A methionine on a loop, with a leucine next to it and a tryptophan nearby, marks a hydrophobic site on the redoxin domain-containing protein of Paenibacillus. This protein is the target of a three-helix minibinder of 65 residues. However believable they seem, the structures and binding effects described here are computed, not measured.

Target sequence: MRSGMKAQAQWGILTAVLLLAGLCLYQQPVRLSGAEADYGPQVGLLAPEFSLAGQDQKTYNLEQYRGKPVIINFWASWCAPCKEEAPALAKLHDRYGSDVQILAVNLTLMDSPEKAQAFSTHYGFKFPVLLDTEGDASAAYRIQPIPSTFFVDKNGKVTGTVLGVLDEQGWEEQTRLLLSANQALQ

Starting binder: SPLDYNSPEYYTFFSLVFNLKRALRRGASPQEIIKLLPEVLIFMYLVDDNGDYFEEFKKMIFGDR

Predicted complex (target, then binder):
Amino acid sequence: MRSGMKAQAQWGILTAVLLLAGLCLYQQPVRLSGAEADYGPQVGLLAPEFSLAGQDQKTYNLEQYRGKPVIINFWASWCAPCKEEAPALAKLHDRYGSDVQILAVNLTLMDSPEKAQAFSTHYGFKFPVLLDTEGDASAAYRIQPIPSTFFVDKNGKVTGTVLGVLDEQGWEEQTRLLLSANQALQ
Amino acid sequence: SPLDYNSPEYYTFFSLVFNLKRALRRGASPQEIIKLLPEVLIFMYLVDDNGDYFEEFKKMIFGDR
């Protein structure tokens, strides 16, 4: 009990934070968010839309790729697992870039455009690299781990998600699943 | 390096700091900050034994990483 000088100070700080949070919540009405939505990062939903500047200074919207399957990869330049998979992702484009569109979304809110450019140059990315400077795309996709990858069919529907690293074989398998689902007649 | 960037704790921490930084970037109201900041502080109080999460927090918020 007497070794608790730090514990008493920590409890005081926690209590003060909770009291301040409570006072602010007292002044705010409870809001219900959540209309039912056909959009979300989950398999079976329409992939959340975005409008992002690319490193090439063009604006990229997911809607412009209707009619073609899309692979959306979220990454950061400081992310070691992102570095680990980057060669395989670059190689995937060389093999499948005519059949699928790869969009590499940098978490620019938690990174920098300069470091993202150095990364994409180093690994030879030849697909659009998009800068999520405000974090809106990352928030809409509920990015927790990076890298995270979303597989989107020609109708804009999420058909697969991978949280974490993909090696060359994993990229191949997921891309073939996407192409197979895209070829299925409905 | 003391932080495991693949751990569930790190993912939780990253998400909390991401939300706070996004709100700060947009010029968050005091009401938004009071919703977001305590979650980060409580996480660090409960999880951060040696200050590694606090150092990471500073780097993320002030743009060093």

The methionine is target M110, and binder residues F14, F18 and K21 of helix 1 gather around it, along with M60 of helix 3. To one side, binder Y11 rests on target P145; to the other, binder R22 pairs with target D136. Each candidate makes its swaps in the baseline, the best binder so far.

The Y11->H + R65->H candidate is predicted to bind better than the starting design. In helix 1, H11 keeps the tyrosine's contact with target P145 and adds Q144, while the binder's terminal residue trades a faint contact with target D111 for one with K115. The binder shifts, gaining a hydrogen bond from its G63 backbone to target K115 but losing some packing through its F14 and R22. Neither swap can be credited alone, and both enter the baseline.

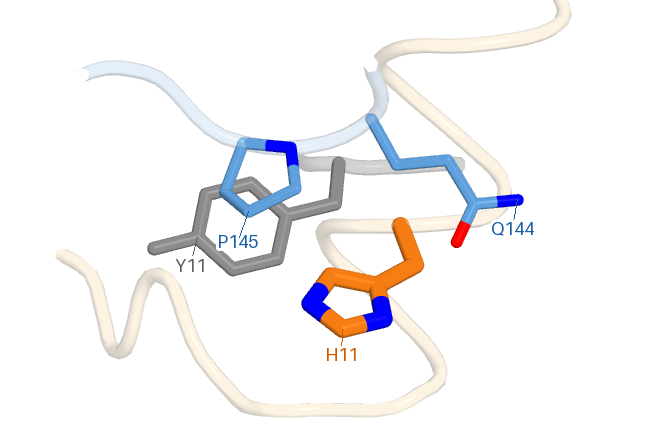
Y11->H beside target Q144 and P145, with the old side chain gray, the new one orange and target residues blue. Here and below, any dashes link polar atoms that lie close in one sampled model; the text counts only contacts that most of the models share.

The binder is altered by V17->S, and its modelled grip stays about the same. The helix 1 valine has no steady partner, and serine only grazes target M110. A few contacts lapse elsewhere, including that of binder F14 with target M110, at no evident cost. The baseline keeps valine.

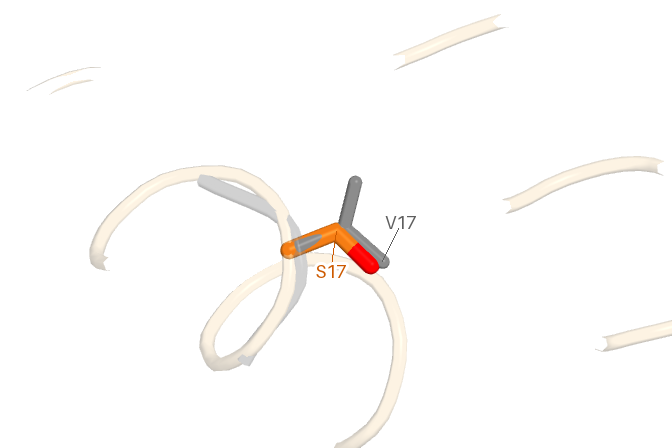
V17->S, with no target residue near enough to be drawn.

The predicted affinity conferred by Y5->Q exceeds that of the baseline. Like tyrosine, glutamine in this binder loop lies against target P81, but it also forms a hydrogen bond to the backbone of A80. Its flexible amide plausibly anchors the loop. As the pose adjusts, some contacts go, while binder N6, F14 and S15 settle against target P81, W78 and Q144, respectively. Q5 is carried forward.

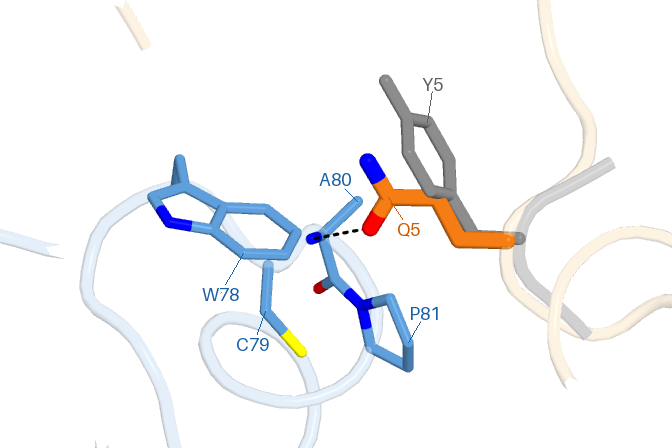
Y5->Q near target W78, C79, A80 and P81, with the old binder laid onto the new pose.

In the R25->L candidate, computed recognition of the target is essentially intact. Arginine at this helix 1 position lies against target L109 and E134 and forms a salt bridge with the latter. Leucine, in a shifted pose, preserves the packing without the charge. The bridge may be worth little on balance, as is common when water competes for an ion pair. R25 stays.

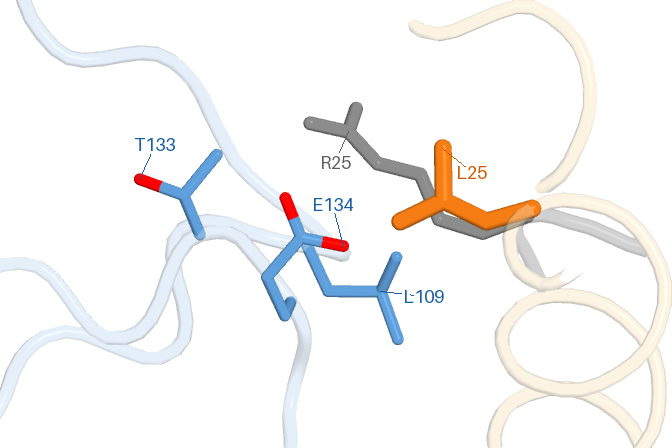
R25->L beside target L109, T133 and E134.

Predicted binding is impaired in the L46->F + H65->S candidate. Position 46, in helix 2, has no lasting target contact with either side chain. At the binder's tail, H65 leans on target W78 and hydrogen-bonds through its backbone to K115, whereas serine holds neither. The pose also moves, parting binder F14 from target I146. A released tail could explain the decline, although an indirect effect of F46 cannot be excluded. Neither swap is kept.

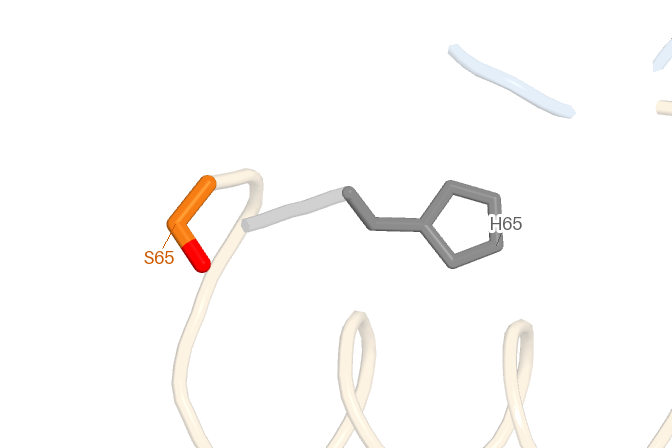
H65->S, with the old binder laid onto the new pose and no target residue close enough to draw.

With H11->L + K35->Q, the binder's expected grip is greatly loosened. Leucine still meets target P145, and position 35, in helix 2, has no steady partner before or after. The losses appear elsewhere as the binder shifts: its N6, F14 and M60 separate from target P81, I146 and W78, respectively. Position 11 is the likelier cause because it lies in the interface, but this pair cannot settle the matter. The baseline stands.

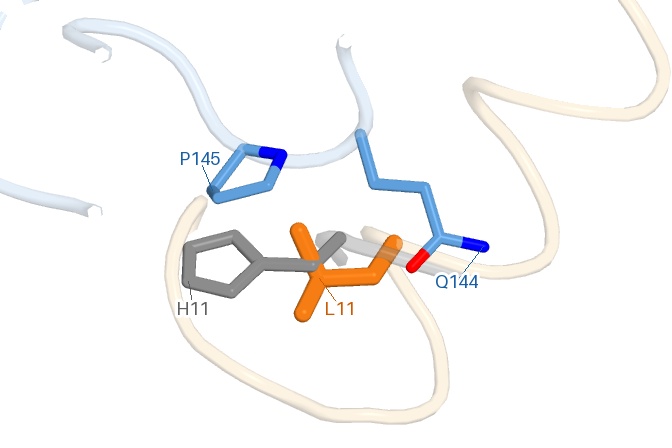
H11->L beside target Q144 and P145.

M60->L gives a computed affinity above the baseline's. This helix 3 residue lies against target W78 and M110 in both forms, so the list of partners does not explain the gain. Leucine is branched and has fewer rotatable bonds than methionine, and it may fit the same hydrophobic surface while giving up less freedom. L60 joins the baseline.

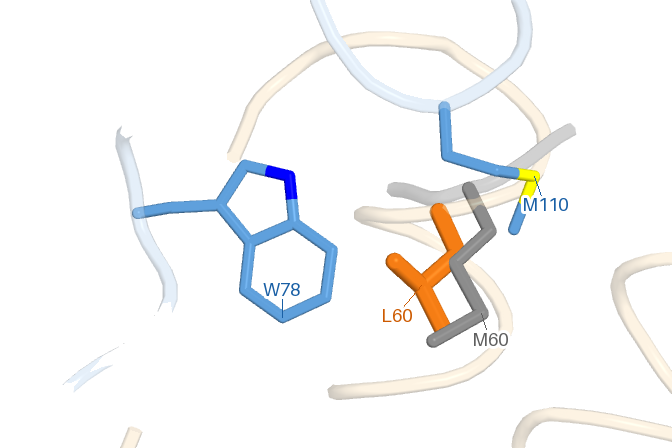
M60->L against target W78 and M110.

In the V17->I candidate, recognition of the target is predicted to be poorer. The extra carbon turns a glancing contact with target M110 into real packing, yet that methionine already has several binder side chains around it. Since the smaller serine was tolerated, crowding is a reasonable inference: more contact need not mean a better fit. Valine is retained.

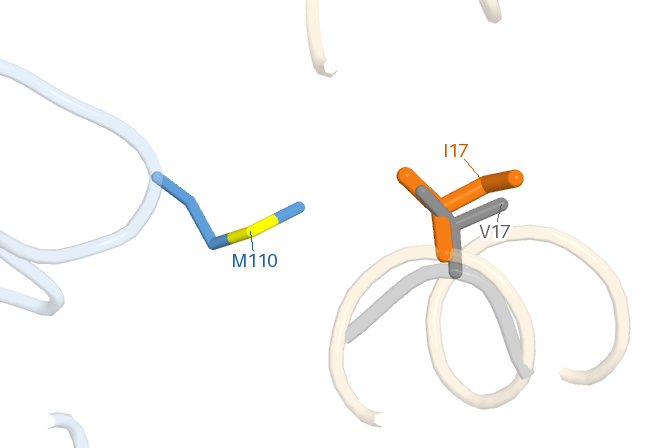
V17->I next to target M110.

Modelled binding is about unchanged in the K35->R candidate. The swap preserves a positive charge on helix 2, and neither side chain engages the target steadily, so arginine's extra capacity for hydrogen bonds appears to go unused. The baseline keeps lysine.

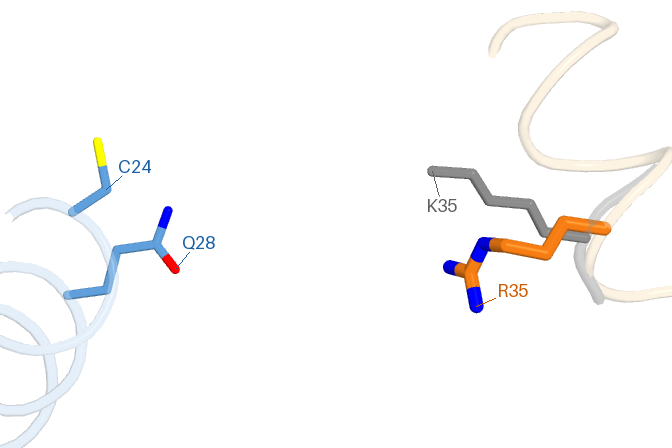
K35->R with target C24 and Q28.

The swap K21->I loosens the binder's predicted grip severely. From helix 1, lysine lays its hydrocarbon stem along target L109 and M110 and donates a hydrogen bond to the L109 backbone. Isoleucine reproduces only the packing. Although binder F14 gains a contact with target Q144, R25 loses its salt bridge to target E134, and H65 its backbone bond to target K115. The lysine's polar tip probably helps hold the binder in register, and it remains in place.

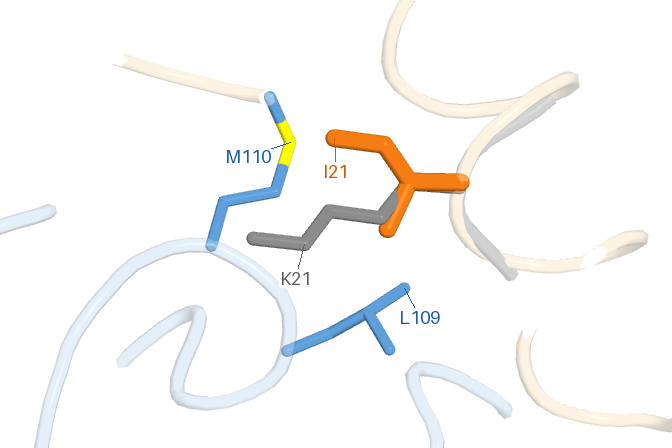
K21->I against target L109 and M110.

The expected affinity conferred by R25->H + R26->E falls far below that of the baseline. These helix 1 arginines form salt bridges with target E134 and D136, respectively. The candidate cannot be placed reliably on the target, so its contacts are unknown. Given that leucine was tolerated at position 25, repulsion between the new glutamate and target D136 is a plausible cause, though the histidine or the loss of both charges may also matter. Both arginines stay.

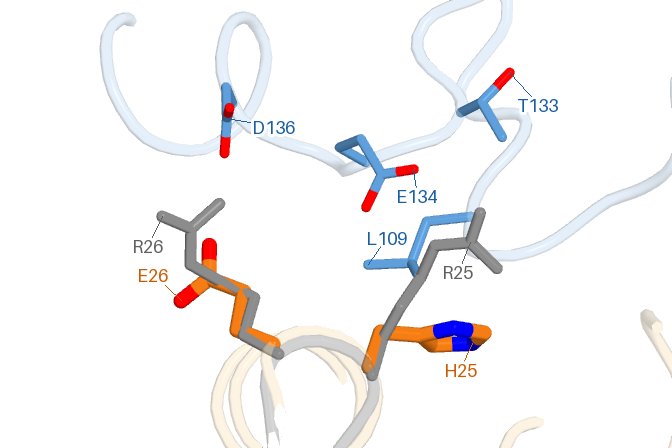
R25->H + R26->E laid onto the earlier design's pose, near target L109, T133, E134 and D136.

With S15->G, modelled recognition is largely intact. Serine in helix 1 rests against target Q144, which glycine scarcely reaches. That small contact seems dispensable, and even glycine's low helix propensity brings no clear penalty. The baseline retains serine.

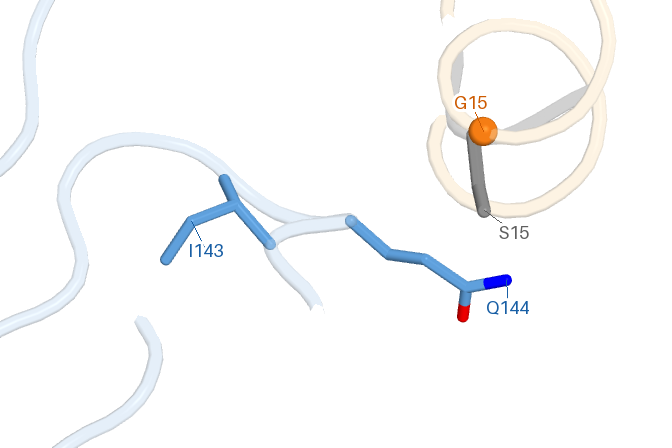
S15->G beside target I143 and Q144.

In predicted binding, the K35->H candidate is little changed. Histidine is shorter than lysine and mostly neutral, but it likewise finds no stable partner from helix 2. Elsewhere, binder R22 adds packing against target D136 without apparent benefit. The swap is not adopted.

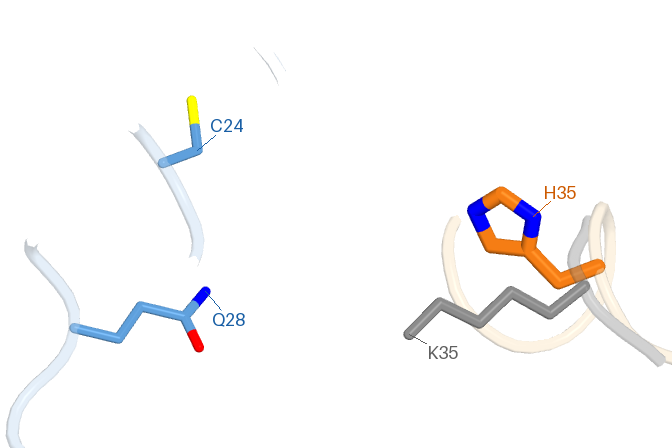
K35->H with target C24 and Q28.

The binder is altered by L16->K + K58->L, and its computed grip remains much as it was. One swap adds a charge to helix 1 and the other removes one from helix 3. Neither position makes sustained contact with the target in either form, which probably accounts for the tolerance. Neither swap is carried forward.

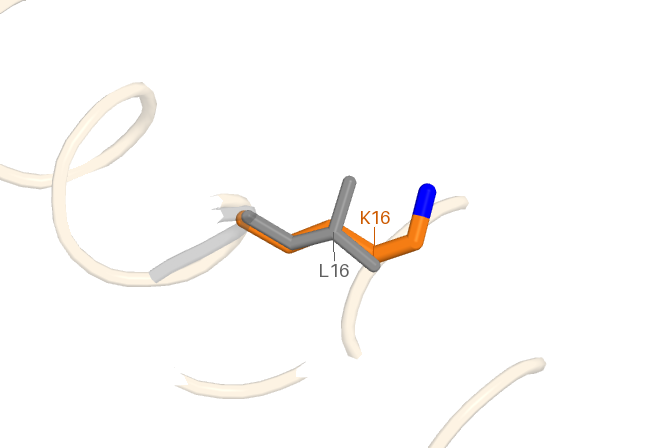
L16->K, with no target residue within drawing distance.

The affinity predicted for S1->D + N6->S roughly equals that of the baseline. Both positions belong to the binder's opening loop. The first stays free of the target, while shortening the sixth reduces its packing on target P81 to a light touch. Binder R22 also gains packing against target D136. The asparagine's contact appears to be minor, and the baseline is left as it is.

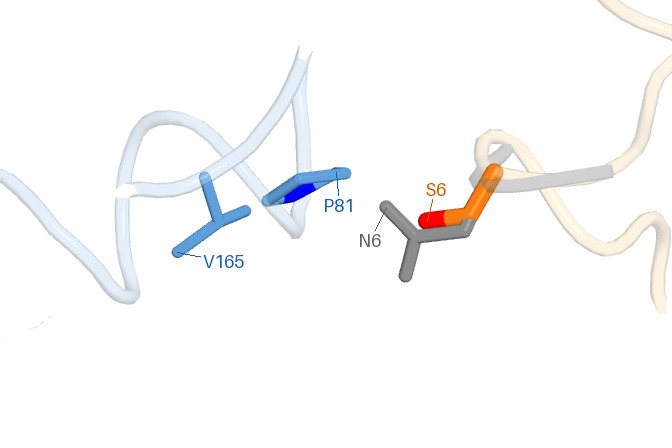
N6->S near target P81 and V165.

In the F18->L candidate, computed recognition is poorer. The phenylalanine reaches from helix 1 across target L109, M110, G135, S138 and A139, whereas leucine retains only M110. The salt bridge from binder R26 to target D136 disappears as well. Hydrophobic character alone seems insufficient where a broad, flat ring can span the surface between the target's loop and helix. F18 is kept.

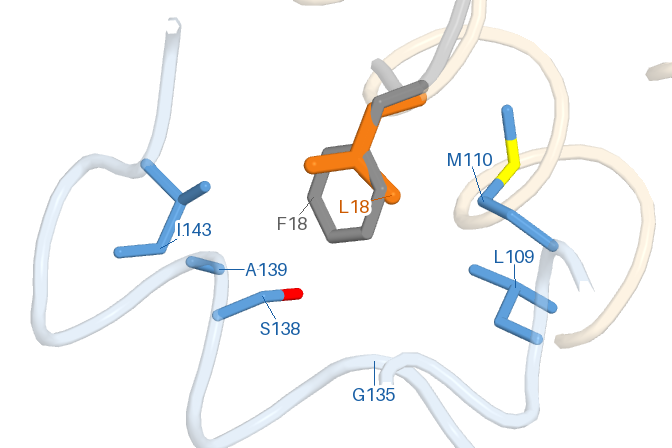
F18->L among target L109, M110, G135, S138, A139 and I143.

Binding is expected to be about the same for the I34->F candidate. Neither isoleucine nor the larger ring holds a steady target contact from this part of helix 2, so the added bulk apparently contributes nothing to the interface. Isoleucine remains.

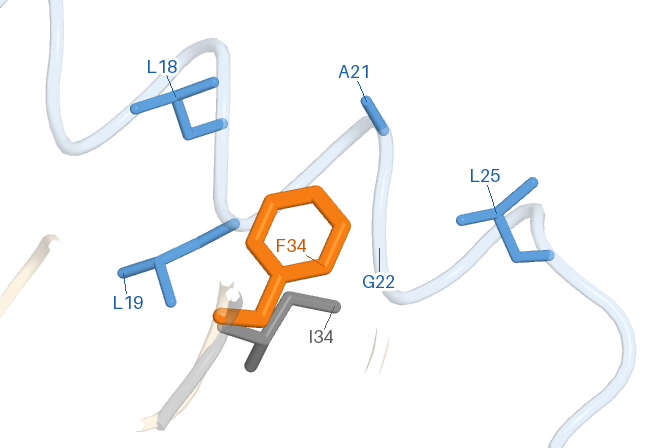
I34->F near target L18, L19, A21, G22 and L25, with the old binder laid onto the new pose.

When the binder is altered by H11->L alone, its modelled grip is greatly loosened. Leucine keeps the contact with target P145 and adds Q144, while binder S15 loses target Q144 and binder R22 gains packing on target D136. These modest changes do not explain so large a decline. Histidine's compact, polar ring may suit this target loop better than a branched hydrocarbon does. The result suggests that H11->L was enough to cause the earlier setback with K35->Q, and histidine stays.

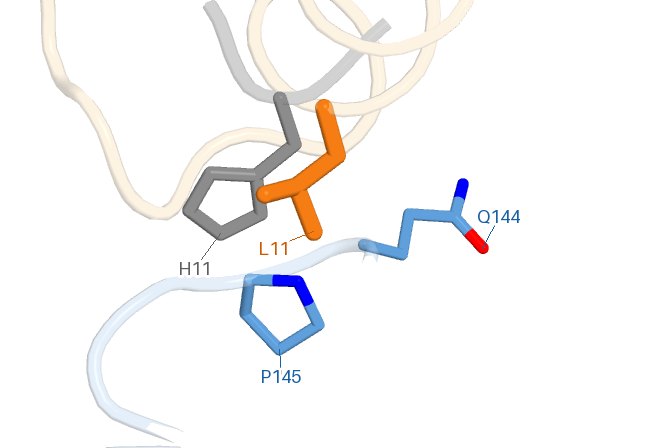
H11->L as a single swap, beside target Q144 and P145.

The best design overall carries Y5->Q + Y11->H + M60->L + R65->H. It is predicted to bind far better than the starting binder, and its interface is modelled with confidence.

Final binder: SPLDQNSPEYHTFFSLVFNLKRALRRGASPQEIIKLLPEVLIFMYLVDDNGDYFEEFKKLIFGDH

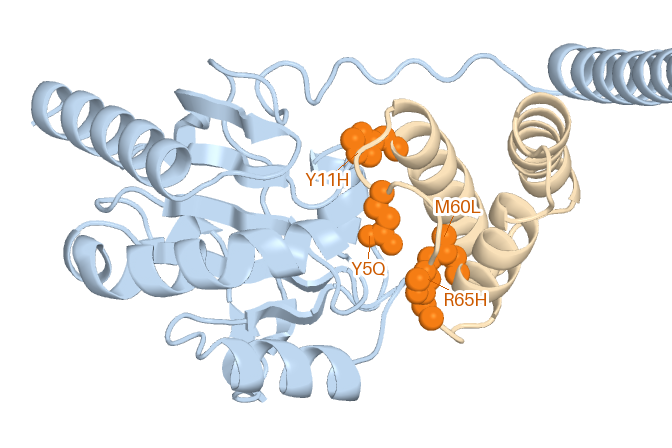
The whole final complex, with the target pale blue, the binder pale orange and the side chains that differ from the start as orange spheres.

The predictions favor a binder that covers target W78, L109 and M110 with well-fitted hydrophobic side chains. On the binder, that means a broad aromatic ring at position 18, leucine in preference to methionine at 60, and a residue no bulkier than valine at 17. Binder F14 also lies in this core, against target W78, L107, M110 and I146, although it was never varied.

Around the core, they favor specific polar groups: glutamine at binder position 5 and lysine at 21 to bond with the target backbone at A80 and L109, and histidine at 11 against target P145. Arginines at 22, 25 and 26 complement the acidic target residues E134 and D136, though 25 also accepts leucine. Histidine at 65 appears useful beside target W78 and K115, but was changed only alongside other swaps.

The changes to avoid, by these predictions, are aliphatic replacements at binder positions 11, 18 and 21, extra bulk at 17, and trading the arginine pair at 25 and 26 for a net negative charge. Swaps at the lightly engaged positions 6 and 15, or at positions without a steady target partner, offer little expected gain.